Computed nanobody swaps against ribosomal protein L30

The target is 50S ribosomal protein L30 from Candidatus Woesearchaeota.

Target sequence: MAKKKEISEELKLLKEKVKDGKAILGTERVLKQLRLGNLDRIFLASNCPSEVKKDLTINAGLVGATLIDLELSNEELGVLCKKNFFITVLGIVKE

Starting nanobody, numbered straight along the chain as shown: EVQLVESGGGVVQPGGSLRLSCVASRIIDSLDFIAWYRQTPGNQRDWLATIDDDGEPQYADSVKGRFTVSRDNAKNTVYLQMNSLRPEDTALYYCRDLIRSYWGQGTLVTVSS

Folding the sequences together gives this model.
């Protein structure tokens, strides 16, 4: 209950930030910006490869960014973001 | 508890049409980002179409041109109009709220020659 409501609110934020052009799409781009400390939070699709998730988890912990595991596949995340490609990793820039 | 309710499934001949409906069971849950999926036995659910809160549709290539998604905000309902149906469209059809992760129970569509 509480976890589902919290994730639903994060997805609403994600949708808004993508619409406003304040989201970074793609694993390499997200990792670069994450290491620079420019991201508030990152979202991982449910089918994110374990090696990628491990790397992102370590880097997020080092810079204090929030990591959110989604129940959406990379196809579904692409649909949510209104893109014609799959999105495995997405990051939200700091304000 | 919030649920989505699909309806409109049935048996239709190839080339026929059906309109499916997806409605929220509780008044406090507006329909935001609604997606349609279908599933055949032993397979994963396949994404078909999505309509956002602005009414902007997206379609999978497999159904583009044959299926149309729409919404009626006054009725808190999303529709899937399926035209030119083929036997391979036989499946259990689900709607899903992508933001809240709500699923319906499914409605069966059978296209039989």
């Amino acid at each position: 209950m509480a976890k589902k409501k919290e994730i639903s609110e994060e997805l609403k934020l994600l949708k808004e930030k993508v619409k406003d052009g304040k989201a970074i799409l793609g694993t390499e781009r997200v990792l670069k910006q994450l290491r620079l400390g420019n991201l508030d939070r990152i979202f991982l699709a449910s089918n994110c490869p374990s090696e990628v998730k491990k790397d992102l988890t370590i880097n997020a912990g080092l810079v204090g960014a929030t990591l959110i595991d989604l129940e959406l596949s990379n196809e579904e995340l692409g649909v949510l973001c209104k893109k014609n490609f799959f999105i495995t990793v997405l990051g939200i820039v700091k304000e | 508890e919030v649920q989505l309710v699909e309806s409109g499934g049935g048996v239709v001949q190839p080339g026929g049409s059906l309109r499916l409906s997806c409605v929220a069971s509780r008044i406090i849950d507006s329909l935001d980002f609604i997606a349609w999926y279908r599933q055949t036995p032993g397979n994963q659910r396949d994404w078909l179409a999505t309509i956002d809160d602005d009414g902007e549709p997206q379609y999978a290539d497999s159904v583009k041109g044959r299926f149309t998604v729409s919404r009626d905000n006054a009725k808190n309902t999303v529709y899937l109009q399926m035209n030119s149906l083929r036997p391979e469209d036989t499946a259990l059809y689900y709607c899903r709220d992508l933001i809240r992760s709500y699923w319906g129970q499914g409605t069966l569509v059978t296209v039989s020659s």

The structures and outcomes here are computed, not measured: they are what a prediction model expects, and real binding may differ.

1. What happens when D54E in CDR2 is combined with R96G, I99L and S101E in CDR3? The variant is expected to be a far weaker binder than the starting design, which stays the running best. Before the swaps, the binder's D54 forms a salt bridge with the target's K19, R96 forms one with E76, I99 sits against L11 and K12, and S101 makes only slight contact with K4 and E71. Afterwards the model is not sure how the two proteins meet, so no new contacts can be read. One likely factor is G96, which has no side chain to offer E76, but the four swaps cannot be separated.

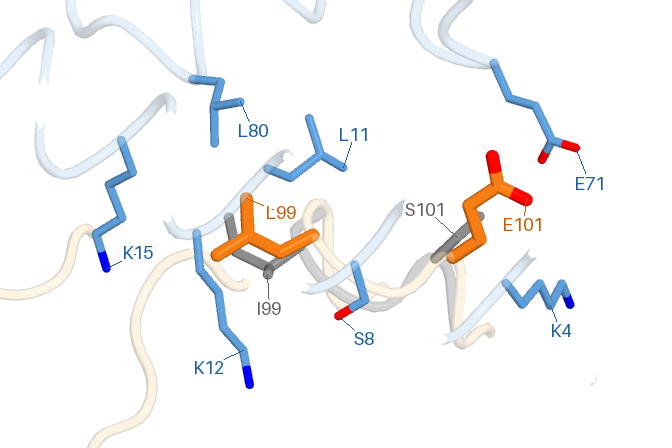
The binder swaps I99L and S101E, with the old side chains in gray, the new ones in orange and the target's K4, S8, L11, K12, K15, E71 and L80 in blue, the variant laid onto the earlier design's pose. Throughout, dashed lines are the polar contacts of just the one model drawn; only those that persist from model to model count as bonds in the text.

2. Can the loops take I34M in CDR1, G55D in CDR2, and L98F and S101A in CDR3? This variant ranks about level with the running best, which is kept. The binder's residues 34 and 55 have no steady contact with the target before or after. F98 now rests on the target's L72 and E76, where L98 made only light contacts, and A101 leans on E71. Elsewhere the binder's D32 gains a salt bridge with K12 and F33 reaches L11 and K12, while F33 leaves K82, Y37 leaves E76 and E56 loses its salt bridge with K82. The gains and losses may simply offset each other.

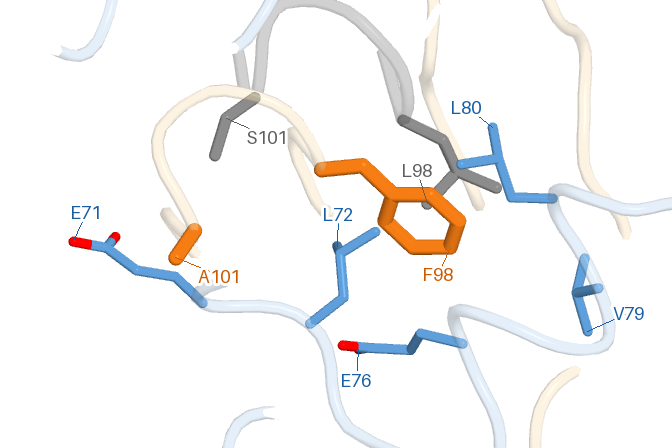
The binder swaps L98F and S101A beside the target's E71, L72, E76, V79 and L80.

3. What do aromatic rings do in CDR3 if R96Y and R100W go in together? The pair is expected to bind far more weakly, and the running best does not change. The binder's R96 holds the target's E76 through a salt bridge, whereas R100 sits near K12, positive beside positive. The variant's placement on the target is too uncertain to show what replaces these contacts. Removing R100's charge ought to ease repulsion, so the harm may come from losing the salt bridge at 96 or from tryptophan's bulk at 100; the contacts cannot say which.

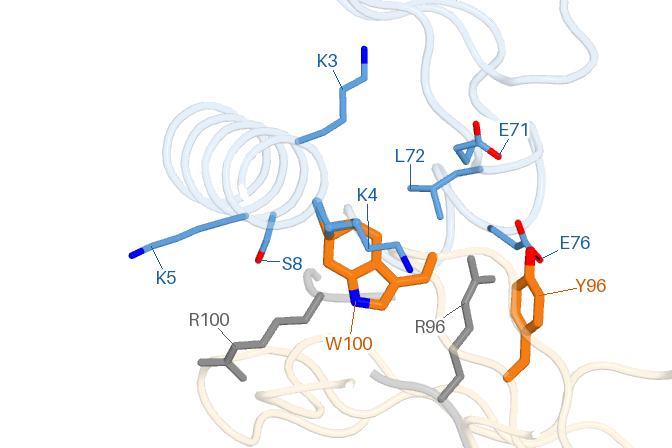
The binder swaps R96Y and R100W beside the target's K3, K4, K5, S8, E71, L72 and E76.

4. How does the surface around K82 respond to F33S in CDR1 with D52Q and Q58R in CDR2? The variant ranks lower, and the running best carries on unchanged. In that design the binder's F33 covers the target's K15, L80 and K82, D52 both touches K82 and forms a salt bridge with it, and Q58 lightly meets V79, K82 and K83. No reliable arrangement is predicted for the variant. A plausible reason is charge: Q52 gives up a negative charge facing K82, while R58 brings a positive one toward the same lysines.

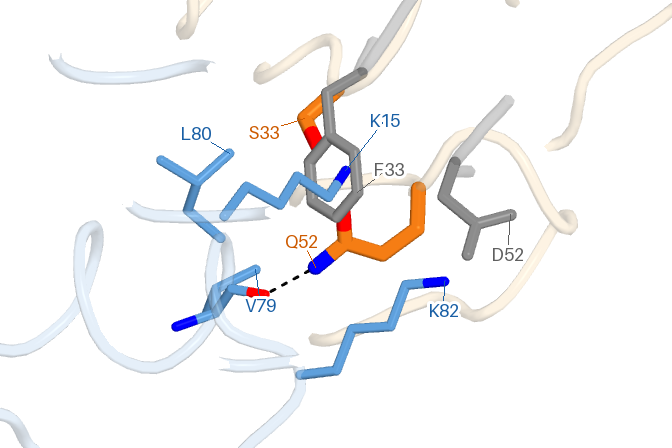
The binder swaps D52Q and F33S beside the target's K15, V79, L80 and K82.

5. And if F33I in CDR1 and Q58N in CDR2 are joined by I99K in CDR3? The result is expected to be a far weaker binder, so it is set aside. The binder's F33 starts against the target's K15, L80 and K82, Q58 makes light contacts nearby, and I99 lies on L11 and K12. The model loses confidence in how the variant docks. K99 probably hurts, since it puts a positive charge where a greasy side chain had met L11 and K12, although the other two swaps may share the blame.

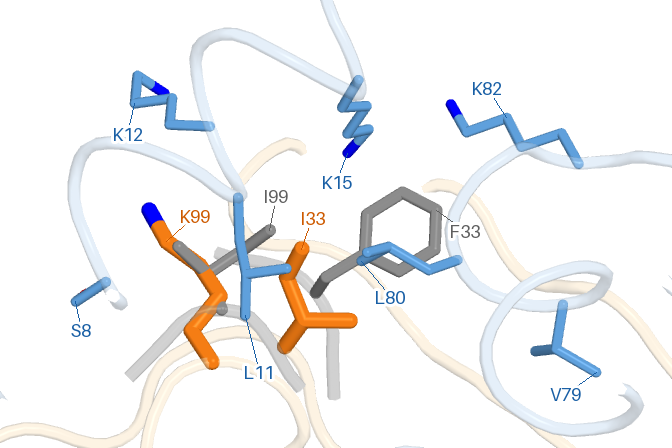
The binder swaps I99K and F33I beside the target's S8, L11, K12, K15, V79, L80 and K82.

6. What if D32Q and F33D in CDR1, E56D in CDR2 and R100N in CDR3 are made at once? This variant ranks higher and becomes the running best, with all four swaps carried forward. The binder's D33 still lies against the target's K15 and L80, giving up F33's contact with K82 but adding a salt bridge with K15. D56 keeps the salt bridge E56 had with K82, and Q32 touches K12 as lightly as D32 did. N100 no longer sets a positive charge near K12 and lightly meets K4 and S8, while L98 settles on L80. Better charge matching with the lysines may explain the gain, though no single swap can claim it.

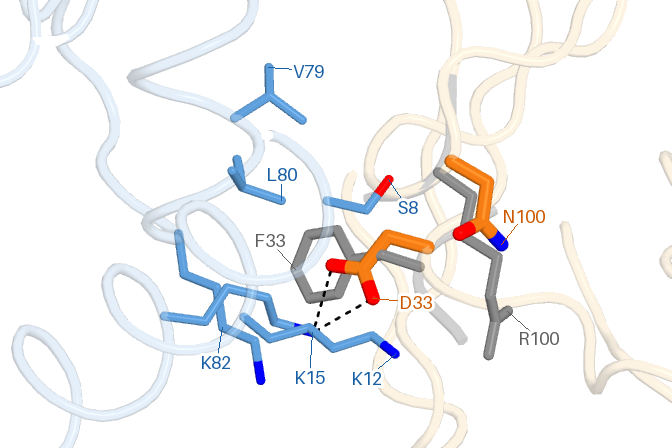
The binder swaps F33D and R100N beside the target's S8, K12, K15, V79, L80 and K82.

7. Does CDR2 need both its acids if D52L and D53A are tried with N100S in CDR3? The variant is expected to be far weaker, and the running best holds. L52 covers the target's L80 and K82 but cannot keep D52's salt bridge with K82, and A53 loses D53's salt bridge with K15. S100 makes the same light contacts with K4 and S8 as N100. The binder's D54 does gain a salt bridge and a backbone hydrogen bond to K82, and W47 reaches E75, but D33 no longer lies against K15 and D56 loses its salt bridge with K82. Losing negative charge opposite lysines is the likeliest cause.

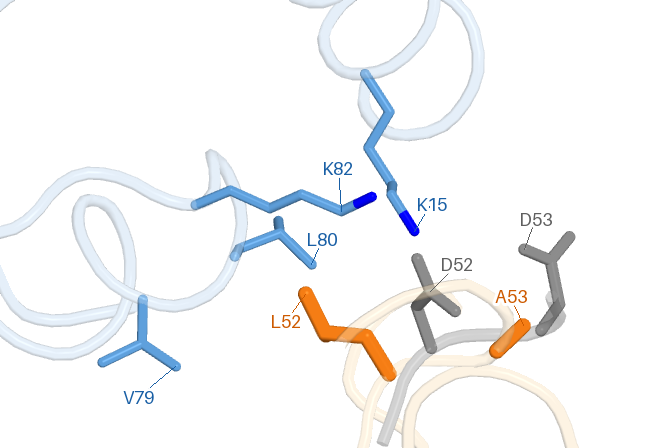
The binder swaps D52L and D53A beside the target's K15, V79, L80 and K82.

8. What do T50G and D52E in CDR2 do alongside R96L in CDR3? Together they rank far lower, and the running best is retained. G50 loses T50's contact with the target's V79. E52 keeps the salt bridge with K82 and adds one with K15, yet D33 comes away from K15 and L80. L96 rests on E76 without a salt bridge; the binder's R45 gains one there, while Y37 loses its hydrogen bond to E76. The smaller G50 and the uncharged L96 may both cost something, but the contacts do not settle how much.

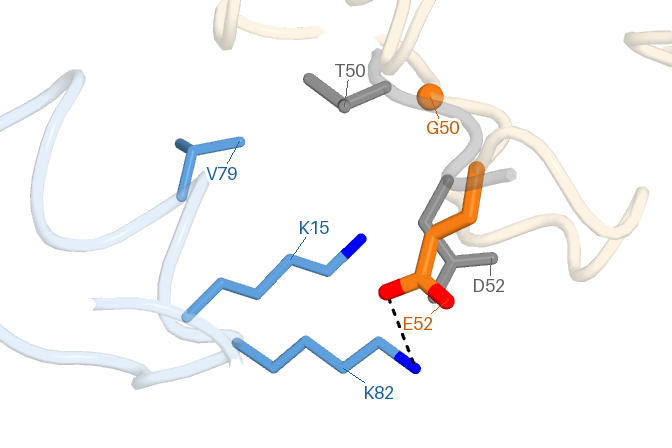
The binder swaps D52E and T50G beside the target's K15, V79 and K82.

9. What follows from R96H and S101M, both in CDR3? The pair is expected to be a far stronger binder, and both swaps enter the running best. H96 lies against the target's E76 in place of R96's salt bridge. S101 had a hydrogen bond to E71; M101 instead covers K4, I7, L11 and E71, and its backbone hydrogen-bonds to K4. The binder's Y102 also comes to rest on K4. There are losses, as Y37 leaves E76 and D56 gives up its salt bridge with K82. Methionine's larger nonpolar side chain, near I7 and L11, is a reasonable explanation, but the part played by H96 is not isolated.

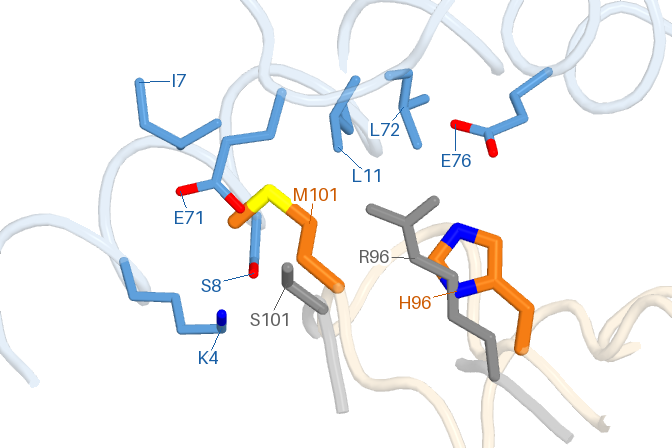
The binder swaps S101M and R96H beside the target's K4, I7, S8, L11, E71, L72 and E76.

10. How much side chain do the loops need if D53E in CDR2 is joined by L98V and I99A in CDR3? The variant ranks far lower, leaving the running best as it was. There, the binder's D53 has a salt bridge with the target's K15, L98 sits on L80, and I99 covers L11, K12 and L80 while its backbone hydrogen-bonds to S8. The new pose is too doubtful to compare contact by contact. V98 and A99 are both smaller, so lost nonpolar surface is a fair suspect; E53 keeps its charge, but its effect is unknown.

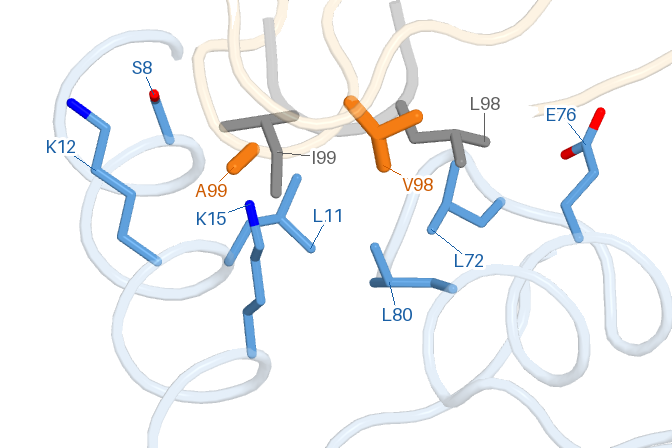
The binder swaps I99A and L98V beside the target's S8, L11, K12, K15, L72, E76 and L80.

11. Can charge be added at both ends, with Q32E in CDR1 and H96R in CDR3? The variant is expected to be a weaker binder, and the running best remains. On paper the contacts improve: E32 forms a salt bridge with the target's K12, where Q32 had only a light touch, and R96 keeps H96's contact with E76 while adding a salt bridge. The contacts do not explain the drop, a useful reminder that an extra salt bridge does not guarantee a better prediction.

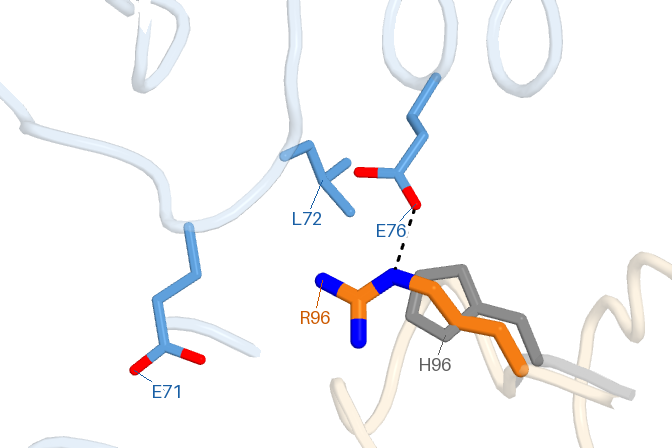
The binder swap H96R beside the target's E71, L72 and E76.

12. What becomes of the site with D33H in CDR1, D56N in CDR2 and L98M in CDR3? This one ranks far lower and is not carried on. H33 still meets the target's K15 and L80, with hydrogen bonds to K15 and to the backbone of L80, but D33's salt bridge is gone. N56 loses a light contact with K82, and M98 moves from L80 to E76. The binder's Y37 regains E76 and W47 reaches E75, while D52 loses its salt bridge with K82, Q58 leaves K82 and I99 leaves L11. Two negative charges fewer among these lysines is a likely part of the problem.

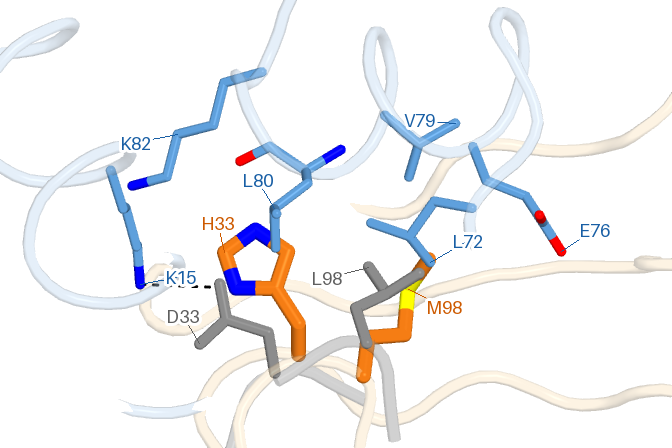
The binder swaps D33H and L98M beside the target's K15, L72, E76, V79, L80 and K82.

13. What if CDR2 takes T50P, D53L and D54R while CDR3 takes Y102G? The variant is expected to be far weaker, and the running best stands. Before the change, the binder's T50 touches the target's V79, D53 and D54 form salt bridges with K15 and K19, and Y102 lies on K4. None of this can be followed into the variant, whose docking is predicted without confidence. D54R probably contributes, because it turns attraction to K19 into repulsion.

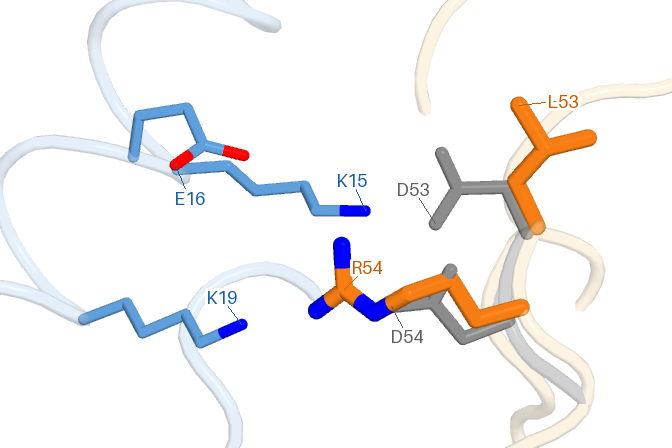
The binder swaps D54R and D53L beside the target's K15, E16 and K19.

14. Do shape and size suffice if D33N in CDR1 keeps nearly the same outline and I99R in CDR3 adds length? The pair ranks far lower, and the running best is unaltered. The binder's D33 had paired its charge with the target's K15 and also touched L80; I99 had covered L11, K12 and L80, with its backbone bonded to S8. The model offers no dependable pose for the pair. Both swaps move the charge balance the wrong way near lysines: N33 drops a negative and R99 adds a positive.

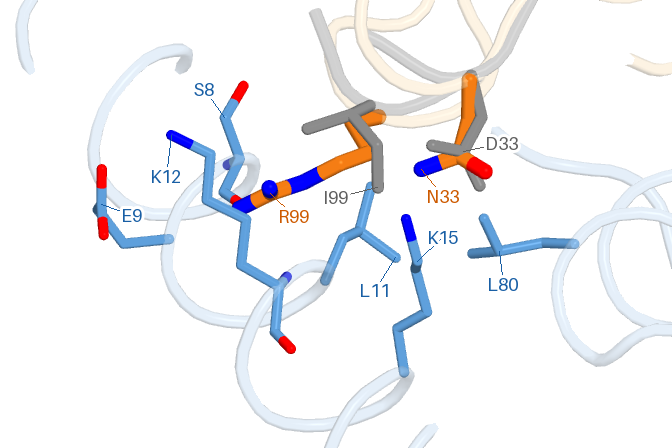
The binder swaps I99R and D33N beside the target's S8, E9, L11, K12, K15 and L80, the variant laid onto the earlier design's pose.

15. What remains if D33G in CDR1 is made with I99H and Y102G in CDR3? A far weaker binder is expected, so the running best is kept. The three original residues meet the target's K15 and L80, its L11, K12 and L80, and its K4, in that order. With the swaps, the predicted placement becomes unreliable. Glycine has no side chain with which to replace D33's salt bridge or Y102's cover over K4, which may be reason enough, though I99H could also matter.

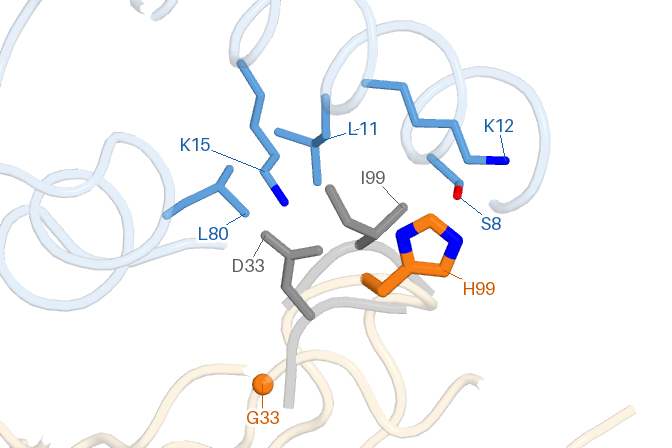
The binder swaps I99H and D33G beside the target's S8, L11, K12, K15 and L80.

16. What does the complex do with D29E in CDR1, D54E in CDR2 and M101Y in CDR3? The variant is expected to be a stronger binder and becomes the running best, all three swaps included. E29, like D29, has no steady contact with the target, and E54 preserves the salt bridge with K19. Y101 gives up M101's contacts with K4, I7 and L11, but rests on E71 and L72 and hydrogen-bonds to the backbone of E71. Around it, H96 gains a hydrogen bond to E76, I99 reaches K15, and N100's backbone bonds to K4. Tyrosine can offer both a ring and a polar group, which may suit this mixed patch, but the credit is shared.

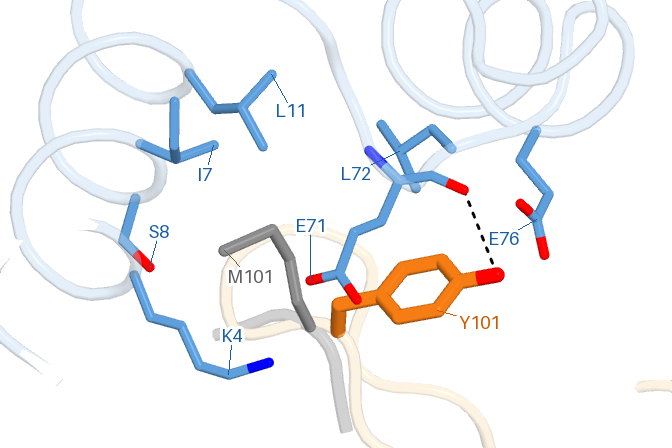
The binder swap M101Y beside the target's K4, I7, S8, L11, E71, L72 and E76.

17. Can D53N in CDR2 be combined with N100K and Y101I in CDR3? The variant ranks far lower, and the running best is unchanged. N53 keeps a hydrogen bond to the target's K15 but not D53's salt bridge. K100 only lightly meets K4 and S8, losing N100's hydrogen bonds to both. I101 reaches L11 and L72 but drops the contact with E71 and the hydrogen bond to its backbone, and I99 leaves K15. A likely reason is charge again, with one negative removed near K15 and one positive added near K4.

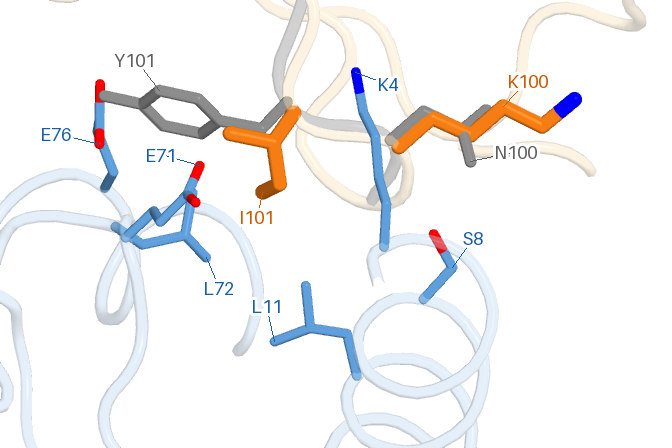
The binder swaps Y101I and N100K beside the target's K4, S8, L11, E71, L72 and E76.

The last running best is the overall best, and it is expected to be a far stronger binder than the starting design.

Final design: EVQLVESGGGVVQPGGSLRLSCVASRIIESLQDIAWYRQTPGNQRDWLATIDDEGDPQYADSVKGRFTVSRDNAKNTVYLQMNSLRPEDTALYYCHDLINYYWGQGTLVTVSS

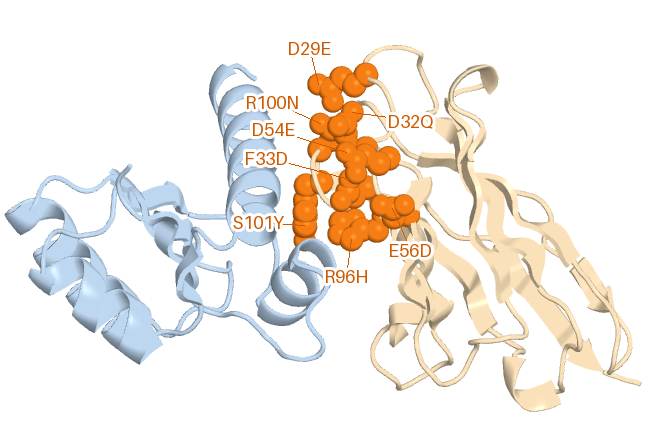
The whole final complex, with the target in pale blue, the binder in pale orange and the side chains that differ from the start as orange spheres.

What does this target want from a binder? First, the predictions favor negative charge facing its lysines: D33 and D53 toward K15, D52 toward K82, and an acid at 54 toward K19, where both D and E appear in strong designs. Every round that neutralizes 33, 52 or 53 after D33 is in place ranks lower, but always with other swaps alongside. Even D52E and D53E sit in far weaker variants, so keeping aspartate there is the safer choice.

Second, they favor a well-fitted CDR3. I99 should stay: leucine, alanine, histidine, lysine and arginine all appear there in far weaker variants. L98 suits L80, N100 suits K4 and S8, and Y102 covers K4. At 101, a large side chain that can meet E71 and its neighbors is preferred, with tyrosine in the best design. At 96, histidine facing E76 is favored over arginine, though never tested alone. In the supporting framework and CDR2, W47 and T50 rest on V79.

What to avoid is new positive charge near K4, K12, K19 or K82, and glycine where a side chain does the work. Nor should contacts simply be counted, since some variants gain salt bridges and still rank lower. Because almost every swap was tested in company, these are leanings of the predictions, not proven rules.